Minibinder design against a Spirochaetota Rrf2 family transcriptional regulator

Target sequence: MKMKLSTRTRYGLRMLIALAKKFNQGPYQISEISRLEEISEKYLGQISIILRNNGIIESTRGSQGGFYLTKDPALLNLKDIVEILEGDISLVSCSDINGECNRTSQCVTKDIWEEVNNAIKSTLSKYTLQDIVDLSNTKDGEMFYI

Starting binder, 63 residues: GYENFENFEFTDEDLQYGIDFLEAYENGELDEDYADMDEELREFMIKLGRKGLKKKAEREAQQ

This is the structural model for those sequences.
């Protein structure tokens, strides 16, 4: 993984959050997701391919085409979602750190990067998609508690 | 990720997304809808478009 999440991962997560907010309320039309999240329908369609192939969403056909989650958002772990969209969460490989590294420095540096990488995975593993929805609702409802 | 193209199962709708992308890409007509696309997704969509056109041609040849 680069030190920056790809646009597809950020947009894919926003798409999934939108779907989770309407879980079990029927298919969510792509045009509505597009307007709400300000992500083009074309790009949402492209992101949907990997999400559907990994069993996270399904699509409906017809003039009212839309998407829905196939799993309870409380069962969808954020680490798994990020790995599906971004790929393997790994800061470095031997080839990526091959610049000035020697074998001794590379072994020490590898241990440090593995520790950071494990911390990233551990942090992502703490959250489900539902936890993110709940956090989003808390921020949206802050004025509600005044 | 998108790196294992051969492991994906594509619907006709998926193939059409690929065809539409490839047409825009080859015509130099990519607009802001594609401006944020990372390179990995772009390569995937090019392959998908080529697959879609091939299947479309095969179906037309069978009719």
């Amino acid at each position: 993984m680069k030190m920056k999440l790809s646009t597809r991962t950020r947009y894919g997560l926003r798409m999934l959050i939108a779907l989770a907010k309407k879980f079990n309320q029927g298919p969510y039309q792509i045009s509505e997701i597009s307007r709400l999240e300000e992500i083009s329908e074309k790009y949402l369609g492209q992101i949907s391919i990997i999400l559907r192939n990994n069993g996270i969403i399904e699509s409906t056909r017809g003039s009212q085409g839309g998407f829905y989650l196939t799993k309870d958002p409380a069962l969808l772990n954020l680490k798994d979602i990020v790995e599906i969209l971004e790929g393997d969460i790994s800061l470095v490989s031997c080839s990526d750190i091959n610049g000035e590294c020697n074998r001794t420095s590379q072994c020490v540096t590898k241990d440090i990067w593995e520790e950071v990488n494990n911390a990233i995975k551990s942090t992502l593993s703490k959250y489900t998609l539902q936890d993110i929805v709940d956090l989003s609702n808390t921020k949206d409802g802050e004025m509600f508690y005044i | 990720g998108y790196e294992n193209f051969e492991n994906f199962e594509f619907t006709d709708e998926d193939l059409q997304y690929g065809i539409d992308f490839l047409e825009a890409y080859e015509n130099g007509e990519l607009d802001e809808d594609y401006a944020d696309m990372d390179e990995e997704l772009r390569e995937f969509m090019i392959k998908l478009g080529r697959k879609g056109l091939k299947k479309k041609a095969e179906r037309e040849a069978q009719q």

The site is largely helical, with hydrophobic Ile49 and Ile50, polar Tyr43, Gln46 and Asn53, and positively charged Arg8, Lys42 and Arg52. All structures and outcomes here are computed, and none has been confirmed by experiment. Each design is compared with the baseline, the best binder so far.

The first design changes threonine 11 to methionine and tyrosine 17 to histidine. Thr11 grazes target Arg52, and Tyr17, in the binder's first helix, rests on target Gly45. After these replacements, predicted affinity falls. Met11 lies against Arg52 and His17 against target Ile49, contacts that do not explain the loss.

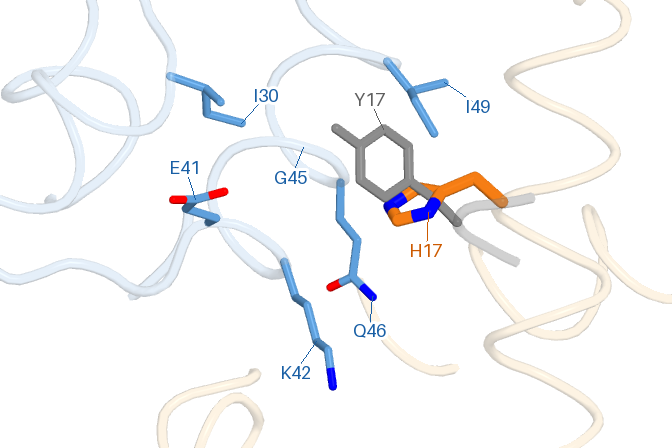
Tyrosine 17 to histidine near target Gly45 and Ile49, with the old side chain gray, the new one orange and target residues blue. Each close-up shows one of several predicted models, with close polar atoms joined by dashes; a bond that most other predictions lack is treated as absent in the text.

Asparagine 7 to lysine comes with leucine 41 to phenylalanine. Asn7 has no lasting target contact, while Leu41, in the second helix, touches target Tyr43. Introducing both leaves predicted affinity about level, and the baseline stays. Lys7 remains free, and Phe41 reaches target Arg8, Tyr43, Gln46, Ile47 and Ile50, so wider contact alone seems insufficient.

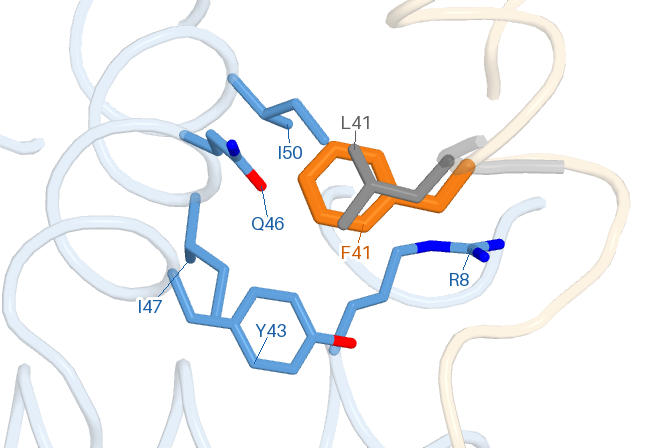
Leucine 41 to phenylalanine among target Arg8, Tyr43, Gln46, Ile47 and Ile50.

Another design changes glycine 1 to leucine and phenylalanine 10 to threonine. Gly1 hydrogen bonds to target Ile84, backbone to backbone, and Phe10, in the opening loop, covers target Ile49. For this variant, computed affinity declines sharply. No reliable bound arrangement emerges; crowding at the terminus or lost hydrophobic cover could be responsible.

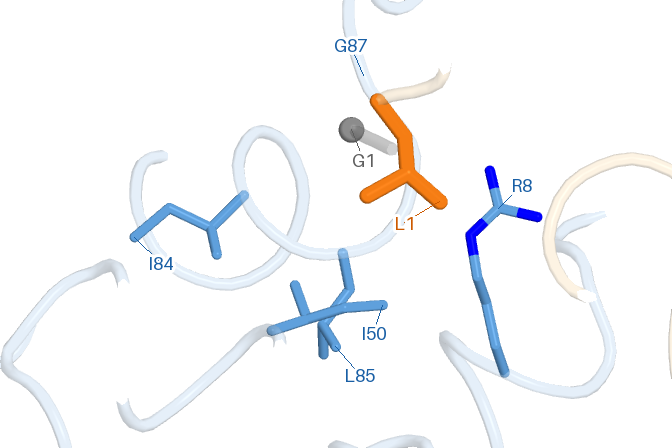
Glycine 1 to leucine near target Ile84 and Leu85.

Aspartate 33 to asparagine accompanies leucine 41 to aspartate. Asp33, in the loop between the helices, touches target Ser40 and forms a salt bridge with Lys42; Leu41 meets target Tyr43. The model says the pair strengthens the interface, making this the baseline. Asn33 gives up the bridge but gains a backbone hydrogen bond to Ser40. Asp41 bridges to target Arg8 and hydrogen bonds to Tyr43 and Gln46, suggesting that a carboxylate suits this polar patch.

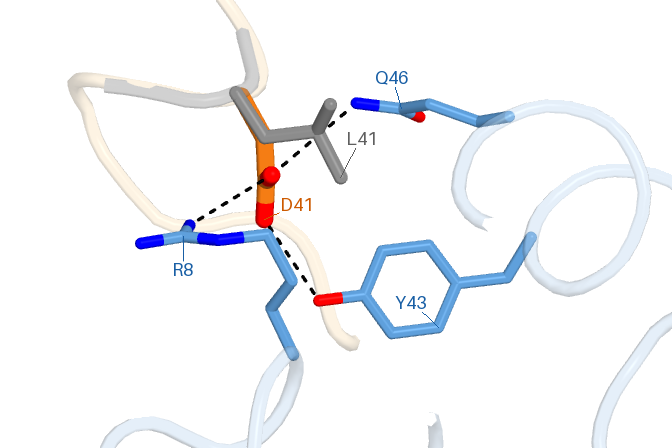
Leucine 41 to aspartate beside target Arg8, Tyr43 and Gln46.

Next come glutamate 9 to glycine and aspartate 41 to asparagine. Glu9 bonds through its backbone to target Asn53, and Asp41 holds its three polar partners. Carrying both, the binder is predicted to be much weaker. Gly9 keeps the bond, but Asn41 only brushes target Arg8 and Gln46, and the binder shifts. Since asparagine resembles aspartate in shape, the missing charge is a plausible cause.

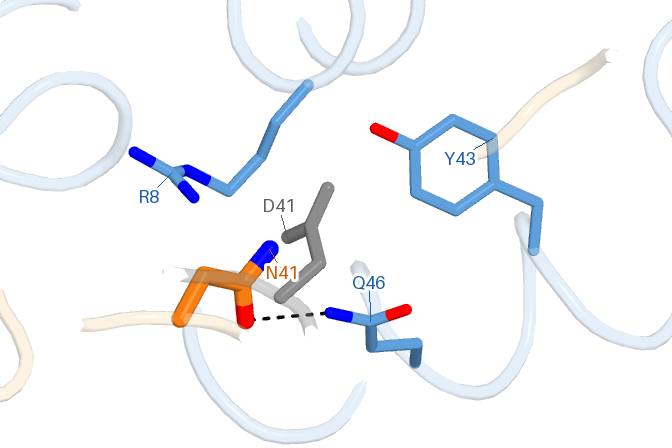
Aspartate 41 to asparagine beside target Arg8, Tyr43 and Gln46.

Glycine 1 to arginine is paired with aspartate 14 to histidine. Gly1 bonds to target Ile84, while Asp14, in the first helix, touches target Ile49 and bridges to Arg52. After these replacements, a large loss in affinity is expected. The model cannot place the binder with confidence, perhaps because of terminal bulk again or the missing acid opposite Arg52.

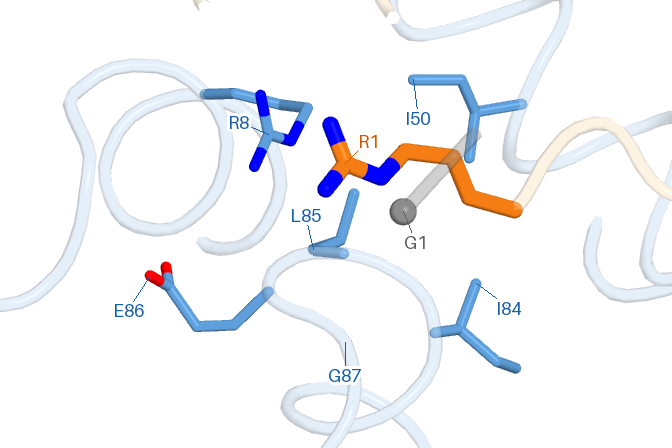
Glycine 1 to arginine near target Arg8 and Ile84.

In the opening loop, a design changes phenylalanine 8 to proline and glutamate 9 to glutamine. Both original residues meet target Asn53, Phe8 by packing and Glu9 through its backbone. Introducing them decreases predicted affinity. Gln9 makes backbone bonds to target Arg52 and Asn53, but Pro8 scarcely reaches Asn53. Proline may cover too little surface or constrain the loop.

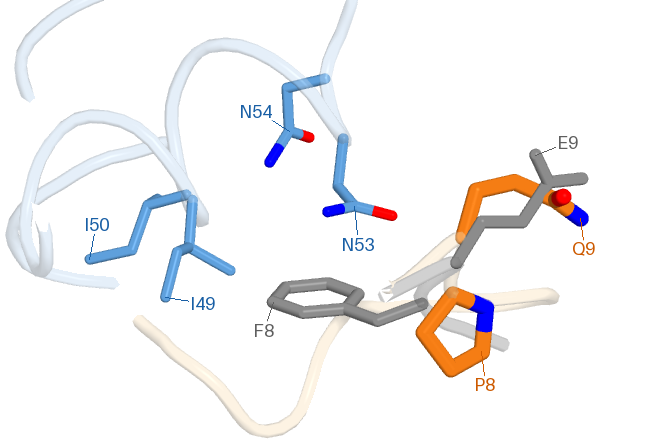
Phenylalanine 8 to proline and glutamate 9 to glutamine near target Ile50 and Asn53.

Tyrosine 2 to tryptophan comes with threonine 11 to alanine. Tyr2 lies against target Arg8 and Ile50 and hydrogen bonds to Gln46; Thr11 skims target Arg52. For this variant, modelled affinity drops steeply. Ala11 has no stable contact. Trp2 touches more of the target, yet both it and binder Asp41 lack the earlier bonds to Gln46, so the larger ring probably disturbs that network.

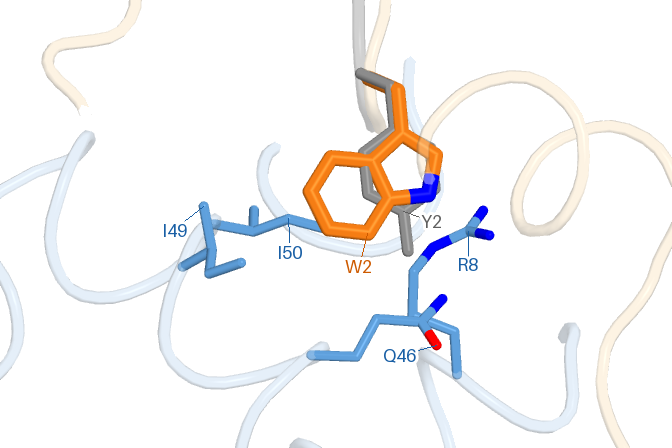
Tyrosine 2 to tryptophan among target Arg8, Gln46, Ile49 and Ile50.

Another design changes tyrosine 2 to aspartate and aspartate 14 to glutamate. Tyr2 spans target Arg8, Gln46 and Ile50, and Asp14 meets Ile49 and Arg52. The model says these greatly weaken the interface. Glu14 preserves both contacts, whereas Asp2 disengages and binder Gly1 loses its bond to target Ile84. The missing ring is the likelier cause.

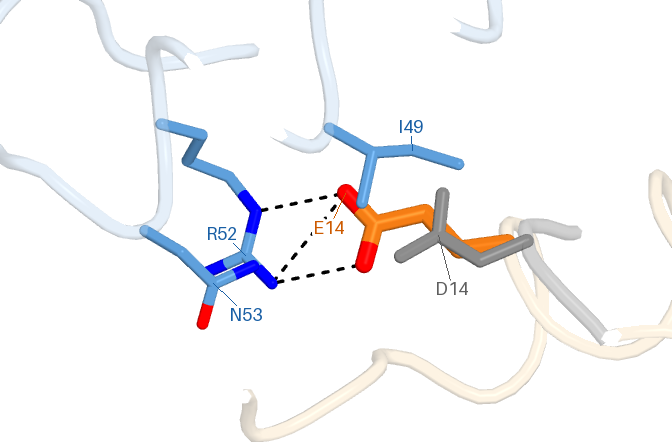
Aspartate 14 to glutamate near target Ile49, Arg52 and Asn53.

Tyrosine 34 to aspartate accompanies aspartate 41 to valine. Tyr34, in the connecting loop, leans on target Lys42, while Asp41 engages Arg8, Tyr43 and Gln46. Carrying these, the binder is expected to be weaker. Asp34 gains a salt bridge to Lys42, but Val41 merely touches Arg8. The new bridge apparently cannot offset the polar bonds valine is unable to make.

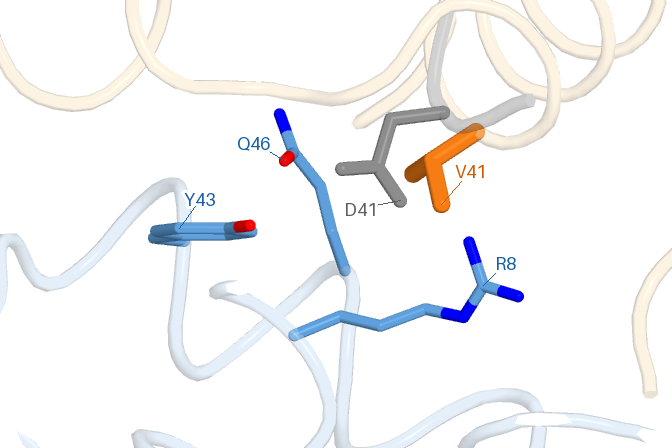
Aspartate 41 to valine beside target Arg8, Tyr43 and Gln46.

Next are phenylalanine 8 to leucine and aspartate 41 to glycine. Phe8 rests on target Asn53, and Asp41 has its salt bridge and hydrogen bonds. After both replacements, predicted affinity is far below the baseline. Leu8 still meets Asn53, while Gly41 has only a backbone bond to target Gln46. Losing the carboxylate probably matters, and glycine may also loosen the helix.

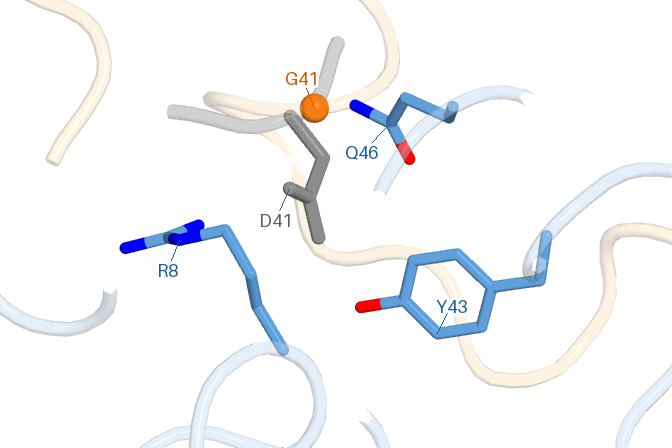
Aspartate 41 to glycine beside target Arg8, Tyr43 and Gln46.

In the first helix, aspartate 14 to glutamate joins tyrosine 17 to phenylalanine. Asp14 meets target Ile49 and Arg52, and Tyr17 rests on Gly45. Introducing the pair increases computed affinity, and both enter the baseline. Glu14 keeps the same partners, while Phe17 contacts target Lys42, Gln46 and Ile49. Without a hydroxyl, the ring may settle more closely against the target helix.

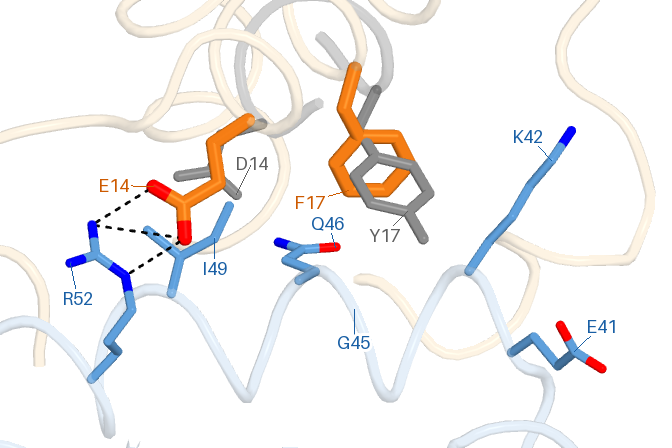
Aspartate 14 to glutamate and tyrosine 17 to phenylalanine near target Lys42, Gln46, Ile49 and Arg52.

Phenylalanine 8 to tyrosine comes with phenylalanine 17 to tyrosine. Phe8 now covers target Ile50 and Asn53, and Phe17 touches Lys42, Gln46 and Ile49. For this variant, predicted affinity declines markedly. Tyr8 hydrogen bonds to target Arg52 but leaves Ile50, and binder Glu9 loses its backbone bonds. Tyr17 meets only target Gly45 and Ile49. Either hydroxyl may displace its ring from a better position.

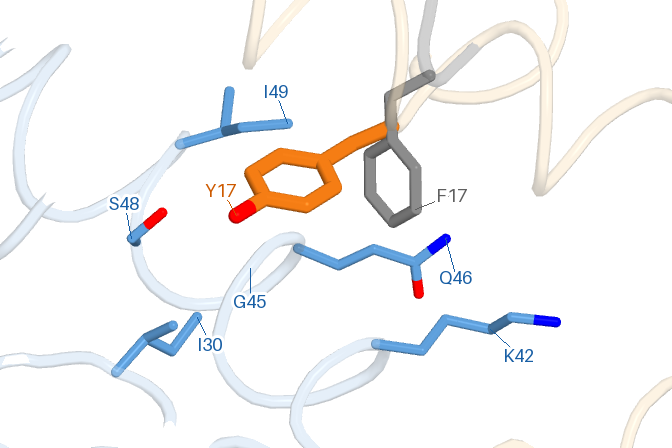
Phenylalanine 17 to tyrosine near target Lys42, Gly45, Gln46 and Ile49.

In the connecting loop, a design changes aspartate 31 to asparagine and tyrosine 34 to proline. Asp31 grazes target Lys42, and Tyr34 leans on it. The model says this weakens the interface severely. Neither new residue holds a contact, and binder Asn33 lets go of target Ser40 and Lys42, suggesting that proline reshapes the loop.

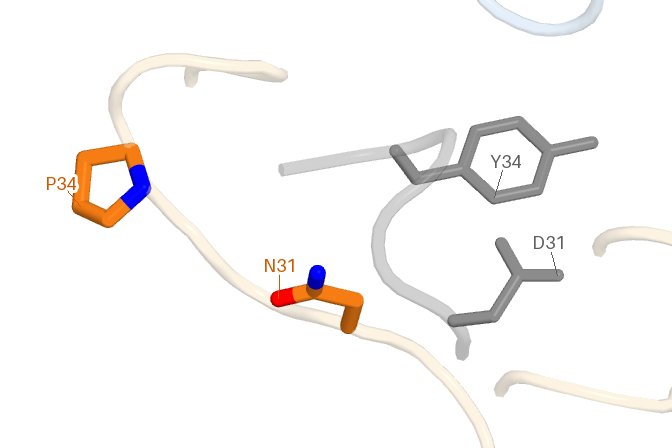
Aspartate 31 to asparagine and tyrosine 34 to proline, with the old binder overlaid on the new pose and no target residue near enough to draw.

Asparagine 33 to aspartate accompanies methionine 37 to phenylalanine in the same loop. Asn33 meets target Ser40 and Lys42, while Met37 only brushes Tyr43 and Gln46. Carrying both, the binder is predicted to be stronger and becomes the baseline. Asp33 keeps the backbone bond to Ser40 and the Lys42 contact. Phe37 fits against Lys42, Tyr43 and Gln46, plausibly filling space that methionine left open.

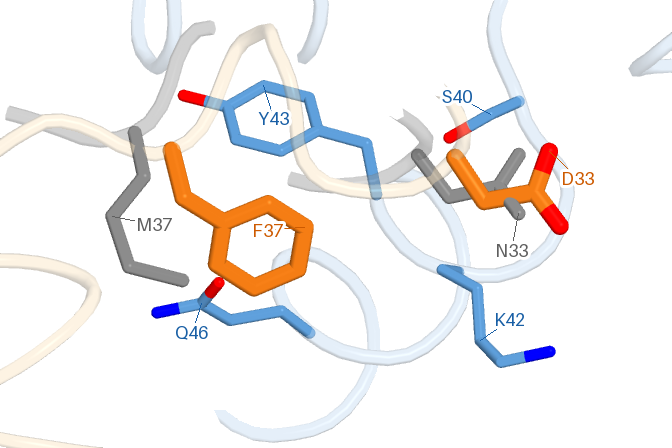
Asparagine 33 to aspartate and methionine 37 to phenylalanine near target Ser40, Lys42, Tyr43 and Gln46.

Tyrosine 2 to phenylalanine is paired with glutamate 14 to arginine. Tyr2 touches target Arg8 and Ile50 and bonds to Gln46; Glu14 touches Ile49 and bridges to Arg52. After these replacements, expected affinity falls a long way. The binder shifts, leaving Phe2 with little contact and Arg14 near the like charge of target Arg8. Both the lost hydroxyl and the reversed charge could contribute.

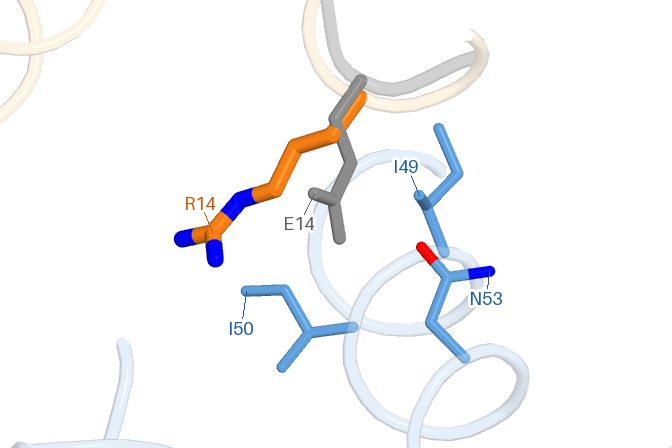
Glutamate 14 to arginine near target Ile49, Ile50 and Asn53, with the old binder overlaid on the new pose.

The best design overall carries Glu14, Phe17, Phe37 and Asp41, with position 33 back at its original aspartate. Its interface is confidently modelled, and it is predicted to bind far better than the starting binder.

Final sequence: GYENFENFEFTDEELQFGIDFLEAYENGELDEDYADFDEEDREFMIKLGRKGLKKKAEREAQQ

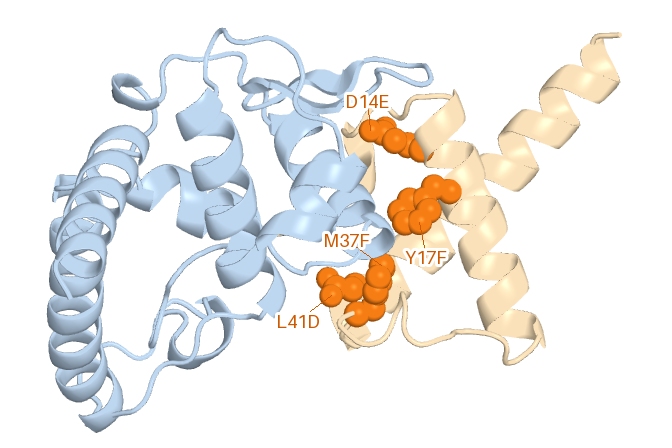
The final complex, with the target pale blue, the binder pale orange and side chains that differ from the start as orange spheres.

Replacements came in pairs, so single-position preferences are inferences. The predictions favor acids facing the target's arginines: aspartate at binder position 41 for Arg8 and neighboring Tyr43 and Gln46, and glutamate or aspartate at 14 for Arg52. They favor phenylalanine at 17 and 37 around target Lys42 and Gln46, and at 8 and 10 over Ile50 and Ile49. Binder Tyr2 supplies both a ring and a hydrogen bond, Gly1 a backbone bond to target Ile84, and Tyr34 cover for Lys42. The predictions disfavor bulk at binder position 1, removing the acid at 14 or 41, replacing Tyr2, adding hydroxyls at 8 and 17, and proline at 8 or 34.